# Antibody Fv substitutions against a bacterial transposase DDE domain-containing protein

The target is a bacterial transposase DDE domain-containing protein: MKKTRFVSSDPELQLRGRLVRSLGALRKMLPGSFVERRRRCGRPNCRCADGQHLHSQYQLSVLAEGKLKTYNVPAAQAELVRHRVGLHRRFEKAAAMISALNLRRWLRQSKPREQ

The starting Fv, numbered sequentially along each chain: VH: EVQLLESGGGLVQPGGSLRLSCAASGLFVGFYFMTWVRQAPGKGLEWVSGISGYSGRTYYADSVKGRFTISRDNSKNTLYLQMNSLRAEDTAVYYCAKFSQYEPSLSYWGQGTLVTVSS VL: DIQMTQSPSSLSASVGDRVTITCRSSQGISRHLAWYQQKPEKAPQSLIYAADILKSGVPSRFSGSGSGTDFTLTISNLQPEDFATYYCQQIESLRMTFGGGTKVEIK

This is the structural model for those sequences.
């Protein structure tokens, strides 16, 4: 039997609880930079030659092994990869918010001396 | 809101030492590649050192390798640059900066702290 | 290390001009290049990443191009606030070297 979750009346603890619960949905996050470029392909008889019907190029750039590495992303995967990189941004934001919240509460309670 | 604030600069004699600090707010320094960049008076930008998020792997420009040490204290959310065996050519404004993996560039900069190495 | 050669070192221009600044890397860096603007006594600000992608909030009169070893920053319709020093930086390596800078001065 699952226990009913405690719901605090403290707005900070309510916010923290929501942030923590959201982390599970972020498990498929991807790191890095997702970029879309609109480009002409260079062929004279392609529709893109007029500048009105450009091709899309998708790339993911990731820090790995001391350098920035760039991968071409197939068009069929572009929206999925864009979404998964967005999850990483949400993770970093949530972690920062949880940490900042906890620091504020610890400082109020403990009143430690700043060096 | 993200803020980076450098401190610890000043006047020092050649061969001396200083420790620069970069206090961060609005971000956790342990997540990101953090850097020191310097600028001598009237000169261009020079990348000095970096430290990777999570792993803490460090990187140095050849001009400072062996003399400078980058580090961070995640509990204080602070980046450091220990500068030893200082030389006149180390005179510069020192900036700390945060690398953005989402828009690869140094996206946040402090306002800088001046180090003057002079007899 | 990857050396970044920037030219010209300075230029004079009038409001409304189009200016072009070049940056060359000592080896291929794909599009792993950023551009920065620095005003006197201020920290640099990033303008462009990935050689040609404008950072949010950067005016559209700024544009970047290039890949491999040769890169350009173009400012069309130069405005009074654009008189500043501009730097390129390679991001191919985590030893992120800068170009020497280009000072854009009012004529």
């Amino acid at each position: 039997m699952k226990k009913t979750r405690f719901v605090s009346s403290d707005p900070e603890l309510q916010l923290r609880g929501r942030l923590v619960r959201s982390l599970g949905a972020l498990r498929k996050m991807l790191p890095g930079s997702f970029v879309e470029r609109r480009r002409r392909c260079g062929r004279p008889n392609c529709r893109c030659a007029d500048g009105q019907h450009l091709h899309s190029q998708y790339q993911l750039s990731v820090l790995a092994e001391g350098k920035l590495k760039t991968y071409n992303v197939p068009a069929a995967q572009a929206e999925l990869v864009r979404h998964r990189v967005g999850l990483h941004r949400r993770f970093e934001k949530a972690a920062a918010m949880i940490s900042a919240l906890n620091l504020r509460r610890w400082l109020r309670q403990s009143k430690p001396r700043e060096q | 809101e993200v803020q980076l604030l450098e401190s610890g600069g000043g006047l020092v004699q050649p061969g001396g030492s200083l420790r620069l600090s970069c206090a961060a707010s609005g971000l956790f320094v342990g997540f990101y590649f953090m850097t020191w960049v310097r600028q001598a008076p009237g000169k261009g930008l020079e990348w000095v050192s970096g430290i990777s998020g999570y792993s803490g792997r460090t990187y140095y420009a050849d001009s400072v390798k062996g003399r400078f040490t980058i580090s961070r204290d995640n509990s204080k959310n602070t980046l450091y640059l220990q500068m030893n065996s200082l030389r006149a050519e180390d005179t510069a404004v020192y900036y700390c900066a945060k690398f953005s993996q989402y828009e690869p560039s140094l996206s946040y900069w402090g306002q800088g702290t001046l180090v003057t190495v002079s007899s | 290390d990857i050396q970044m050669t920037q030219s010209p070192s300075s230029l004079s221009a009038s409001v409304g001009d189009r200016v072009t600044i070049t940056c060359r890397s000592s080896q291929g860096i794909s599009r792993h290049l950023a551009w920065y603007q620095q005003k006197p006594e201020k920290a640099p600000q990033s303008l462009i990443y990935a050689a040609d992608i404008l950072k949010s909030g950067v005016p559209s009169r700024f544009s970047g191009s290039g890949s491999g070893t040769d890169f350009t920053l173009t400012i069309s319709n130069l405005q009074p606030e654009d008189f500043a020093t501009y730097y390129c930086q390679q991001i191919e390596s985590l030893r992120m070297t800068f170009g020497g800078g280009t000072k854009v001065e009012i004529k």

All structures and binding effects described here are computed predictions, not experimental measurements.

## Heavy Y102R with light D52P, I91M and E92R

In the starting design, heavy Y102 hydrogen-bonds to target S33, H88 and E92 and rests against R89. Light D52 and E92 form salt bridges with target R37 and K67, respectively, and light I91 contacts target L68.

Computed binding goes down sharply, and the mutant cannot be placed reliably on the target. Removing both acidic partners while adding arginines near basic residues is a plausible cause, though no substitution can be singled out.

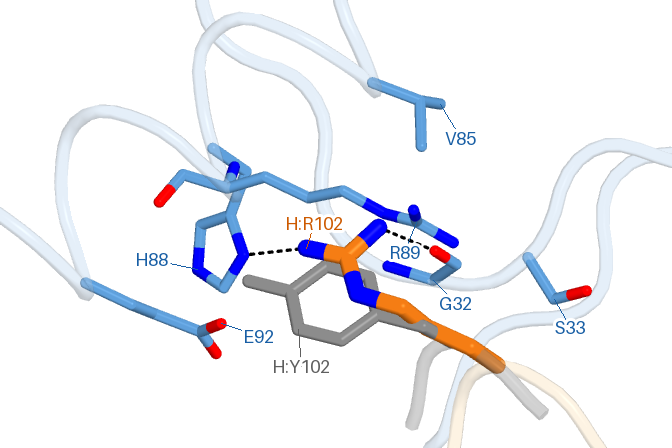
Heavy Y102R, with the old side chain in gray, the new one in orange, and target residues including H88, R89 and E92 in blue. Dashes in these pictures mark polar contacts in a single prediction; the discussion ignores those that don't recur across predictions.

## Heavy F99D

Heavy F99 lies against target L63. With aspartate here, predicted affinity decreases greatly, and no dependable binding geometry emerges. The substitution probably trades a hydrophobic contact for a poorly solvated charge.

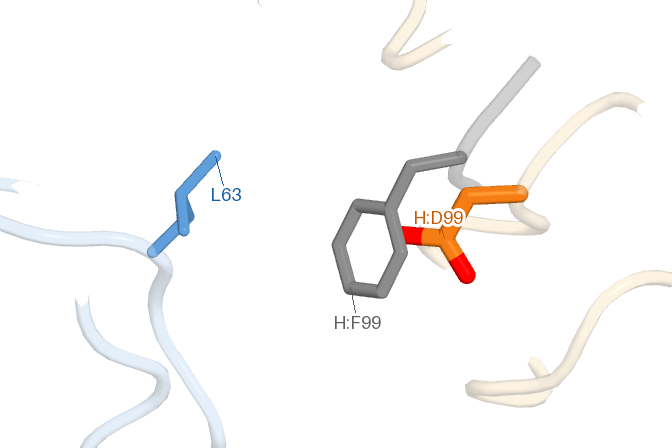
Heavy F99D beside target L63.

## Heavy P104Y

Heavy P104, in CDR-H3, nestles against target S33 and L68. Tyrosine sends computed binding far down and leaves the complex uncertain. Its ring may be too large for the space, or the loop may need proline's rigidity.

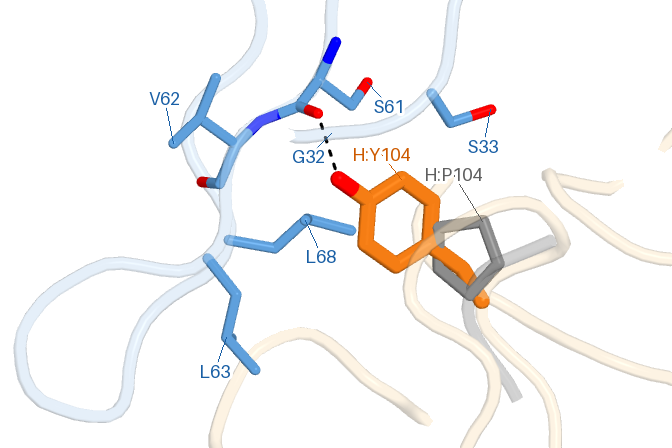
Heavy P104Y near target S33, L63 and L68.

## Heavy Y102V

This mutant changes only heavy Y102, whose side chain reaches target H88, R89 and E92. Predicted affinity decreases.

Valine keeps the backbone hydrogen bond to target S33 and the contact with R89, but loses the bonds to H88 and E92. Neighboring heavy Q101 also loses its bonds to target G32 and E92. New packing elsewhere, on target F91 and L63, apparently cannot replace this polar network.

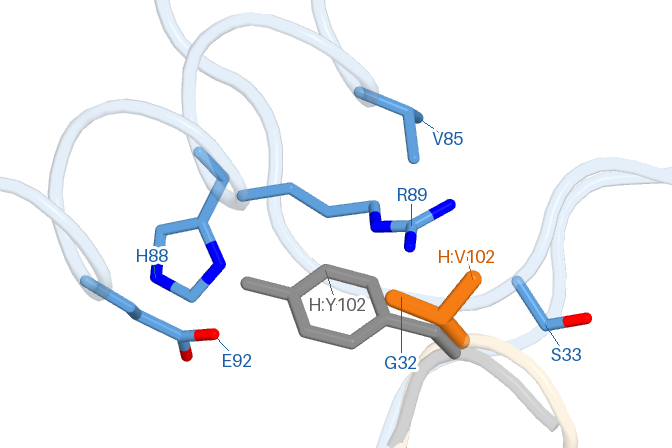
Heavy Y102V with target S33, H88, R89 and E92.

## Heavy Y59S

Heavy Y59, in CDR-H2, only grazes target G66. Computed binding is essentially unchanged, and the substitution is not kept. Serine makes no lasting contact, suggesting that the ring contributes little here.

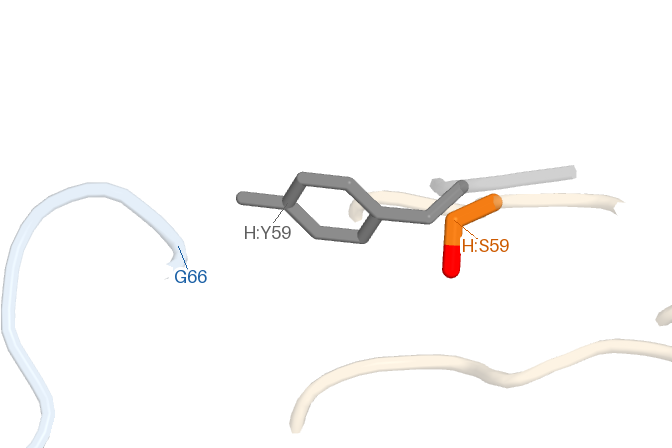
Heavy Y59S beside target G66.

## Heavy Y102P with light Y49R, D52R and L94T

Heavy Y102 bonds to target S33, H88 and E92, while light framework residue Y49 skims target S33 and V35. Light D52 pairs with target R37, and light L94 meets target G66 through packing and a backbone hydrogen bond.

Predicted affinity decreases steeply, with no reliable arrangement of the complex. Proline lacks both a backbone NH and a polar side chain, and light R52 may repel target R37, but these effects cannot be separated.

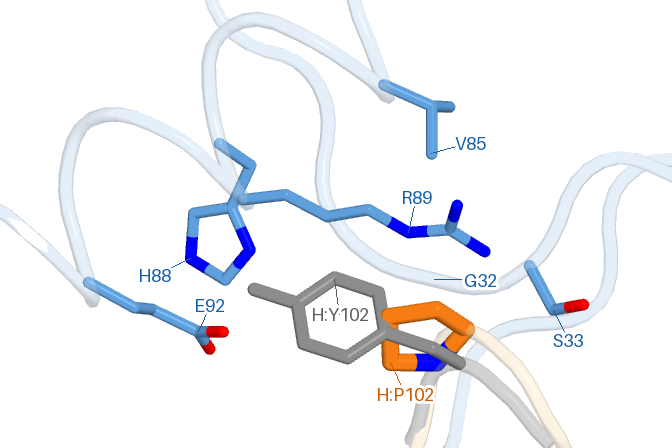
Heavy Y102P with target S33, H88, R89 and E92.

## Heavy Y32F with light R31I, Y49F and S93D

Heavy Y32 hydrogen-bonds to target E92, and light R31 sits close to the like charges of target R37 and R39. Light Y49 brushes target S33 and V35, as light S93 does target G66 and K67.

Computed binding holds level, and none of the substitutions is retained. Heavy F32 still touches target E92 without the hydrogen bond, and light F49 rests on target V35. Light I31 and D93 make only marginal contact. Relief of charge repulsion may offset the lost bond, or each change may simply matter little.

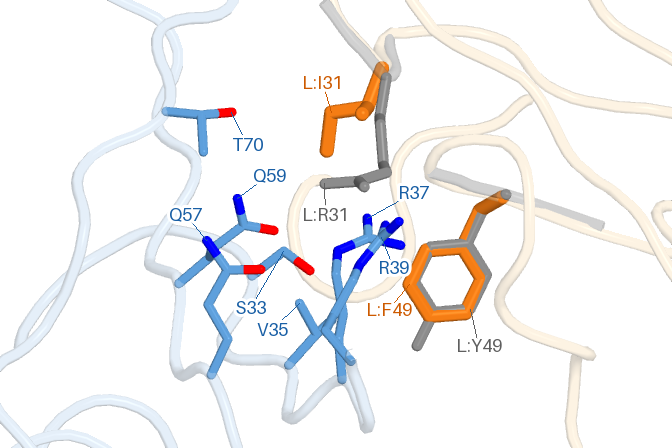
Light R31I and Y49F near target S33, V35, R37 and R39.

## Heavy Y32H, F99Y, Q101S and Y102H

Heavy Y32, Q101 and Y102 all hydrogen-bond to target E92, the latter two also engaging target S33. Heavy F99 contacts target L63.

Predicted affinity stays about the same, so the starting Fv remains the best design so far. Heavy H102 bonds to target S33 and H88 and packs against H88 and R89, while heavy H32 touches target E92. Heavy Y99 and S101 retain only glancing contacts. The histidine packing may compensate for these looser positions.

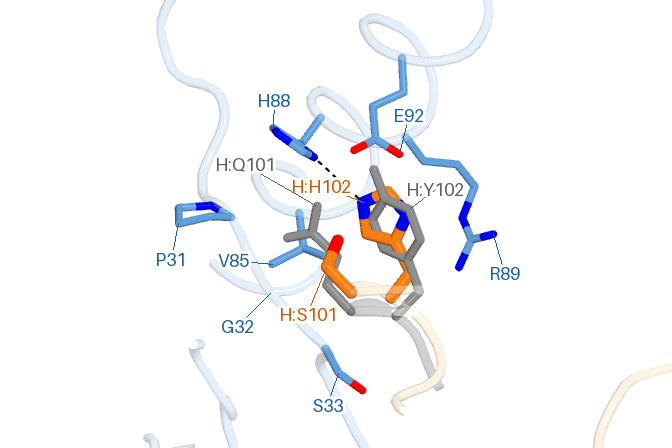
Heavy Y102H and Q101S with target G32, S33, H88, R89 and E92.

## Heavy F31I, Q101S and Y102H with light E92D

Heavy F31 rests on target A95. Heavy Q101 bonds to target G32, S33 and E92, and heavy Y102 to target S33, H88 and E92. Light E92 pairs with target K67 and bonds to the L68 backbone.

Computed binding goes up, and all four substitutions enter the best design so far. Heavy I31 contacts target F91 and E92, while heavy F28 now settles on target A95 and S99. Heavy S101 keeps the backbone bond to target S33. Heavy H102 bonds to target G32, S33, H88 and E92, and light D92 preserves both interactions of the glutamate.

The previous mutant also carries heavy Q101S and Y102H without a gain, so the accompanying substitutions seem to matter. Repacking of CDR-H1 along the target helix and retention of heavy F99 are both possible contributors.

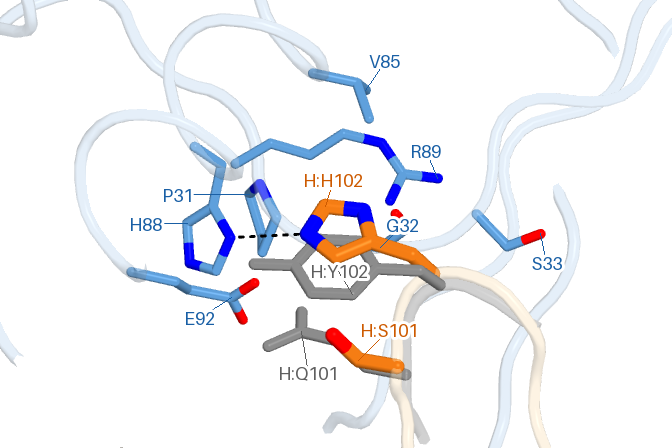
Heavy Y102H and Q101S beside target G32, S33, H88, R89 and E92.

## Heavy R57K

Heavy R57, in CDR-H2, just reaches target E65. Lysine leaves predicted affinity roughly where it is and is not adopted. It preserves the charge but has no stable target contact, consistent with a peripheral position.

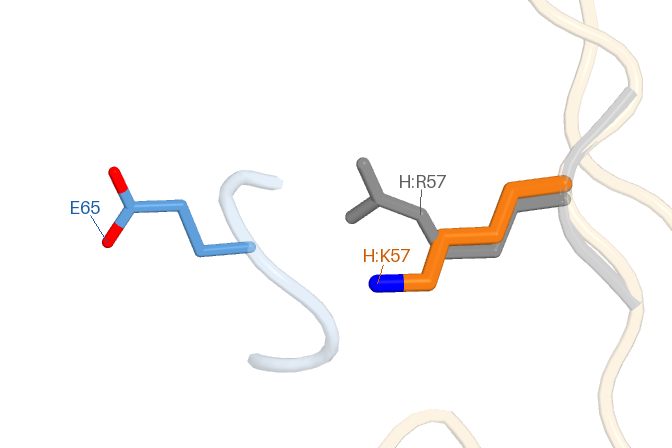
Heavy R57K near target E65.

## Heavy G26F, F28V and F33V with light L94P

In CDR-H1, heavy G26 grazes target A96, heavy F28 covers target A95 and S99, and heavy F33 has no consistent partner. Light L94 contacts target L63 and G66 and bonds to the G66 backbone.

Computed binding goes down by a wide margin. Heavy V33 reaches target L63, but heavy F26 and V28 make no lasting contact, and heavy I31 loses its packing. Light P94 still touches target G66 without the backbone bond, and light D92 loses its bond to target L68. Weakened contacts on both chains probably contribute.

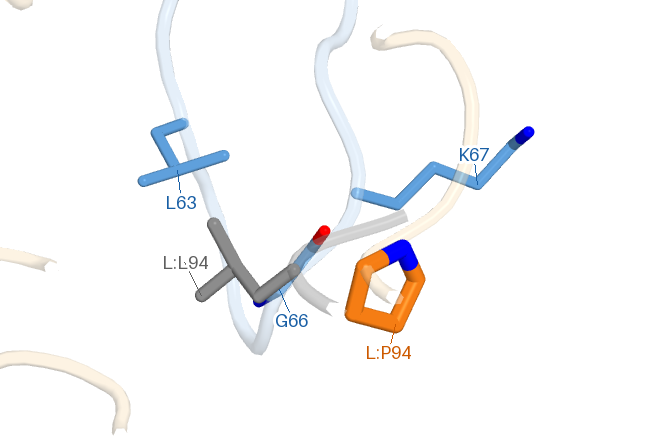
Light L94P with target L63, G66 and K67.

## Heavy Y32H

In the best design so far, heavy Y32 lies against target E92 without a hydrogen bond. Predicted affinity increases with histidine, and the substitution is carried forward.

Heavy H32 makes the same contact, and light R31 gains packing against target R37. The smaller polar ring may suit the neighboring glutamate, but the contacts do not clearly explain the gain.

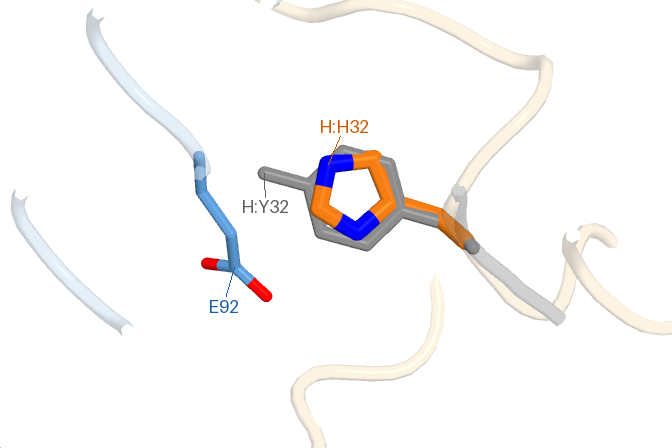
Heavy Y32H beside target E92.

## Heavy R57F, S101R, H102Y and E103P

Heavy R57 and E103 lightly touch target E65 and R89, respectively. Heavy S101 bonds to the target S33 backbone, and heavy H102 to target G32, S33 and H88.

There is a large decrease in predicted affinity, and no trustworthy placement of the Fv. Tyrosine at heavy 102 is tolerated in the starting design, so likelier causes include the bulky charge at heavy 101 or proline distorting CDR-H3.

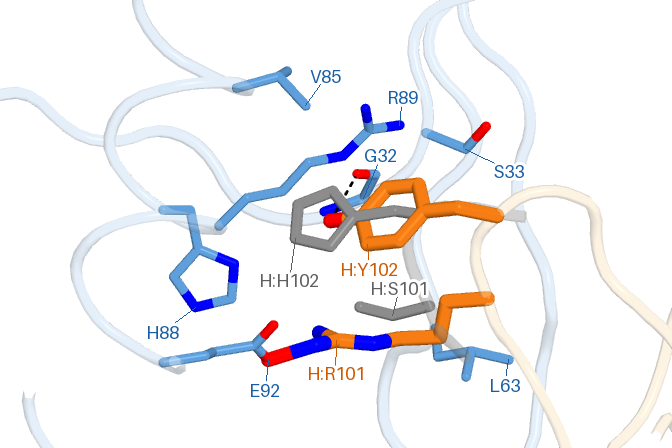
Heavy H102Y and S101R with target G32, S33, H88, R89 and E92.

## Heavy F28Y

Heavy F28 sits on target A95 and S99. Computed binding shows no real change, so phenylalanine stays. Tyrosine keeps both contacts, and heavy K76 picks up one with target W106. The ring seems to do the work, with little added by the hydroxyl.

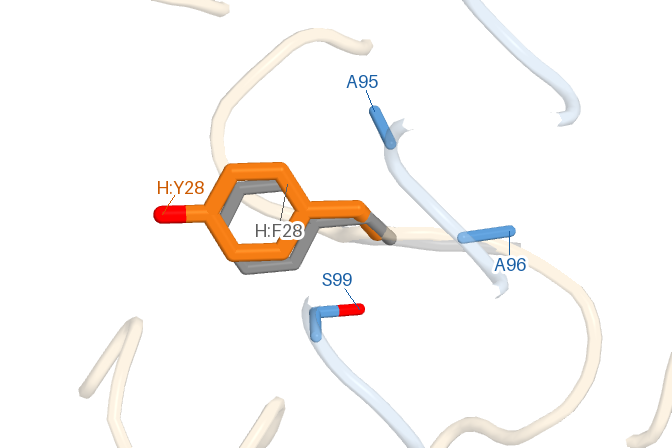
Heavy F28Y against target A95, A96 and S99.

## Heavy Y54L

Heavy Y54, in CDR-H2, skirts target H88 and F91. Predicted affinity is similar with leucine, which is not kept. It makes no persistent contact, while heavy K76 again meets target W106. Heavy 54 appears to contribute little.

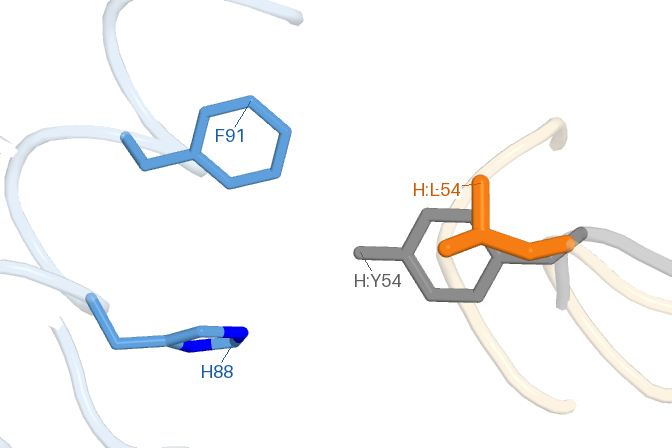
Heavy Y54L near target H88 and F91.

## Heavy F28W with light H32N, Y49N and I91F

Heavy F28 contacts target A95 and S99, and light Y49 brushes target S33 and V35. Light H32 and I91 both press on target L68, with the histidine also bonding to its backbone and to target T70.

Computed binding goes down strongly, and the model cannot settle on a complex. Disrupted packing around target L68 is a reasonable explanation, although the other substitutions may contribute.

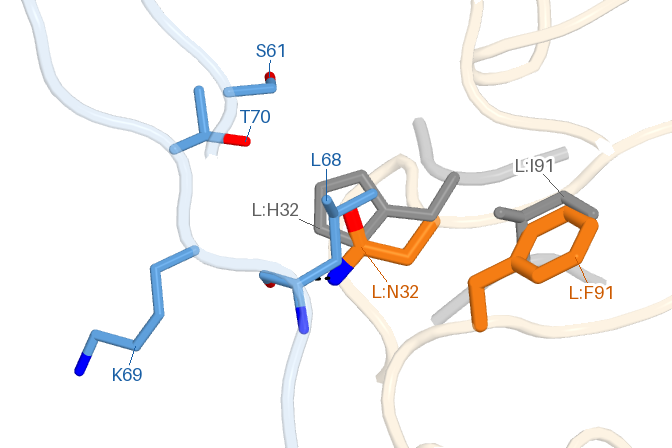
Light H32N and I91F with target S61, L68, K69 and T70.

## The final design and what the target wants

The best design overall carries heavy F31I, Y32H, Q101S and Y102H with light E92D: VH: EVQLLESGGGLVQPGGSLRLSCAASGLFVGIHFMTWVRQAPGKGLEWVSGISGYSGRTYYADSVKGRFTISRDNSKNTLYLQMNSLRAEDTAVYYCAKFSSHEPSLSYWGQGTLVTVSS VL: DIQMTQSPSSLSASVGDRVTITCRSSQGISRHLAWYQQKPEKAPQSLIYAADILKSGVPSRFSGSGSGTDFTLTISNLQPEDFATYYCQQIDSLRMTFGGGTKVEIK

Its predicted affinity is far above that of the starting Fv, and its interface is modelled with confidence.

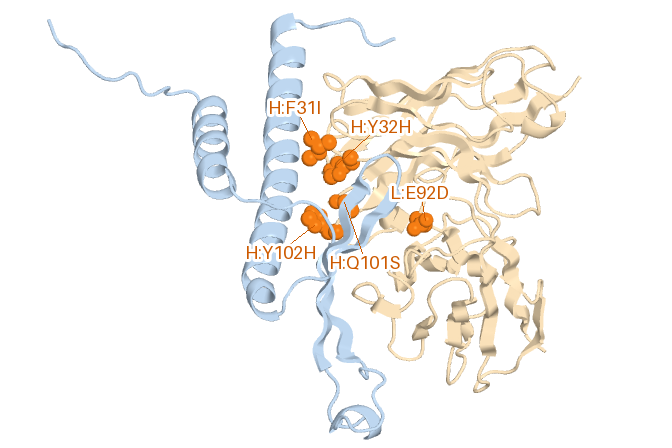
The final complex, with the target in pale blue, the binder in pale orange and the side chains that differ from the start as orange spheres.

Along the target helix from H88 to S99, the predictions favor an aromatic ring at heavy 28 and histidine at heavy 32. Heavy 102 appears to need a hydrogen-bonding ring facing target H88. Histidine there, isoleucine at heavy 31, serine at heavy 101 and aspartate at light 92 are supported as a group.

Around target L63 and L68, the models favor keeping the nonpolar side chains of heavy F99 and P104. Combined substitutions also suggest preserving nonpolar light I91 and L94, hydrogen-bonding light H32, and acids at light 52 and 92 opposite target R37 and K67.

The predictions argue against aspartate at heavy 99, valine at heavy 102 and tyrosine at heavy 104. Less directly, they disfavor new arginines facing the target's basic residues, and prolines where the backbone bonds to target S33 or G66. Heavy 54, 57 and 59 tolerate the substitutions tried, with no gain in computed binding.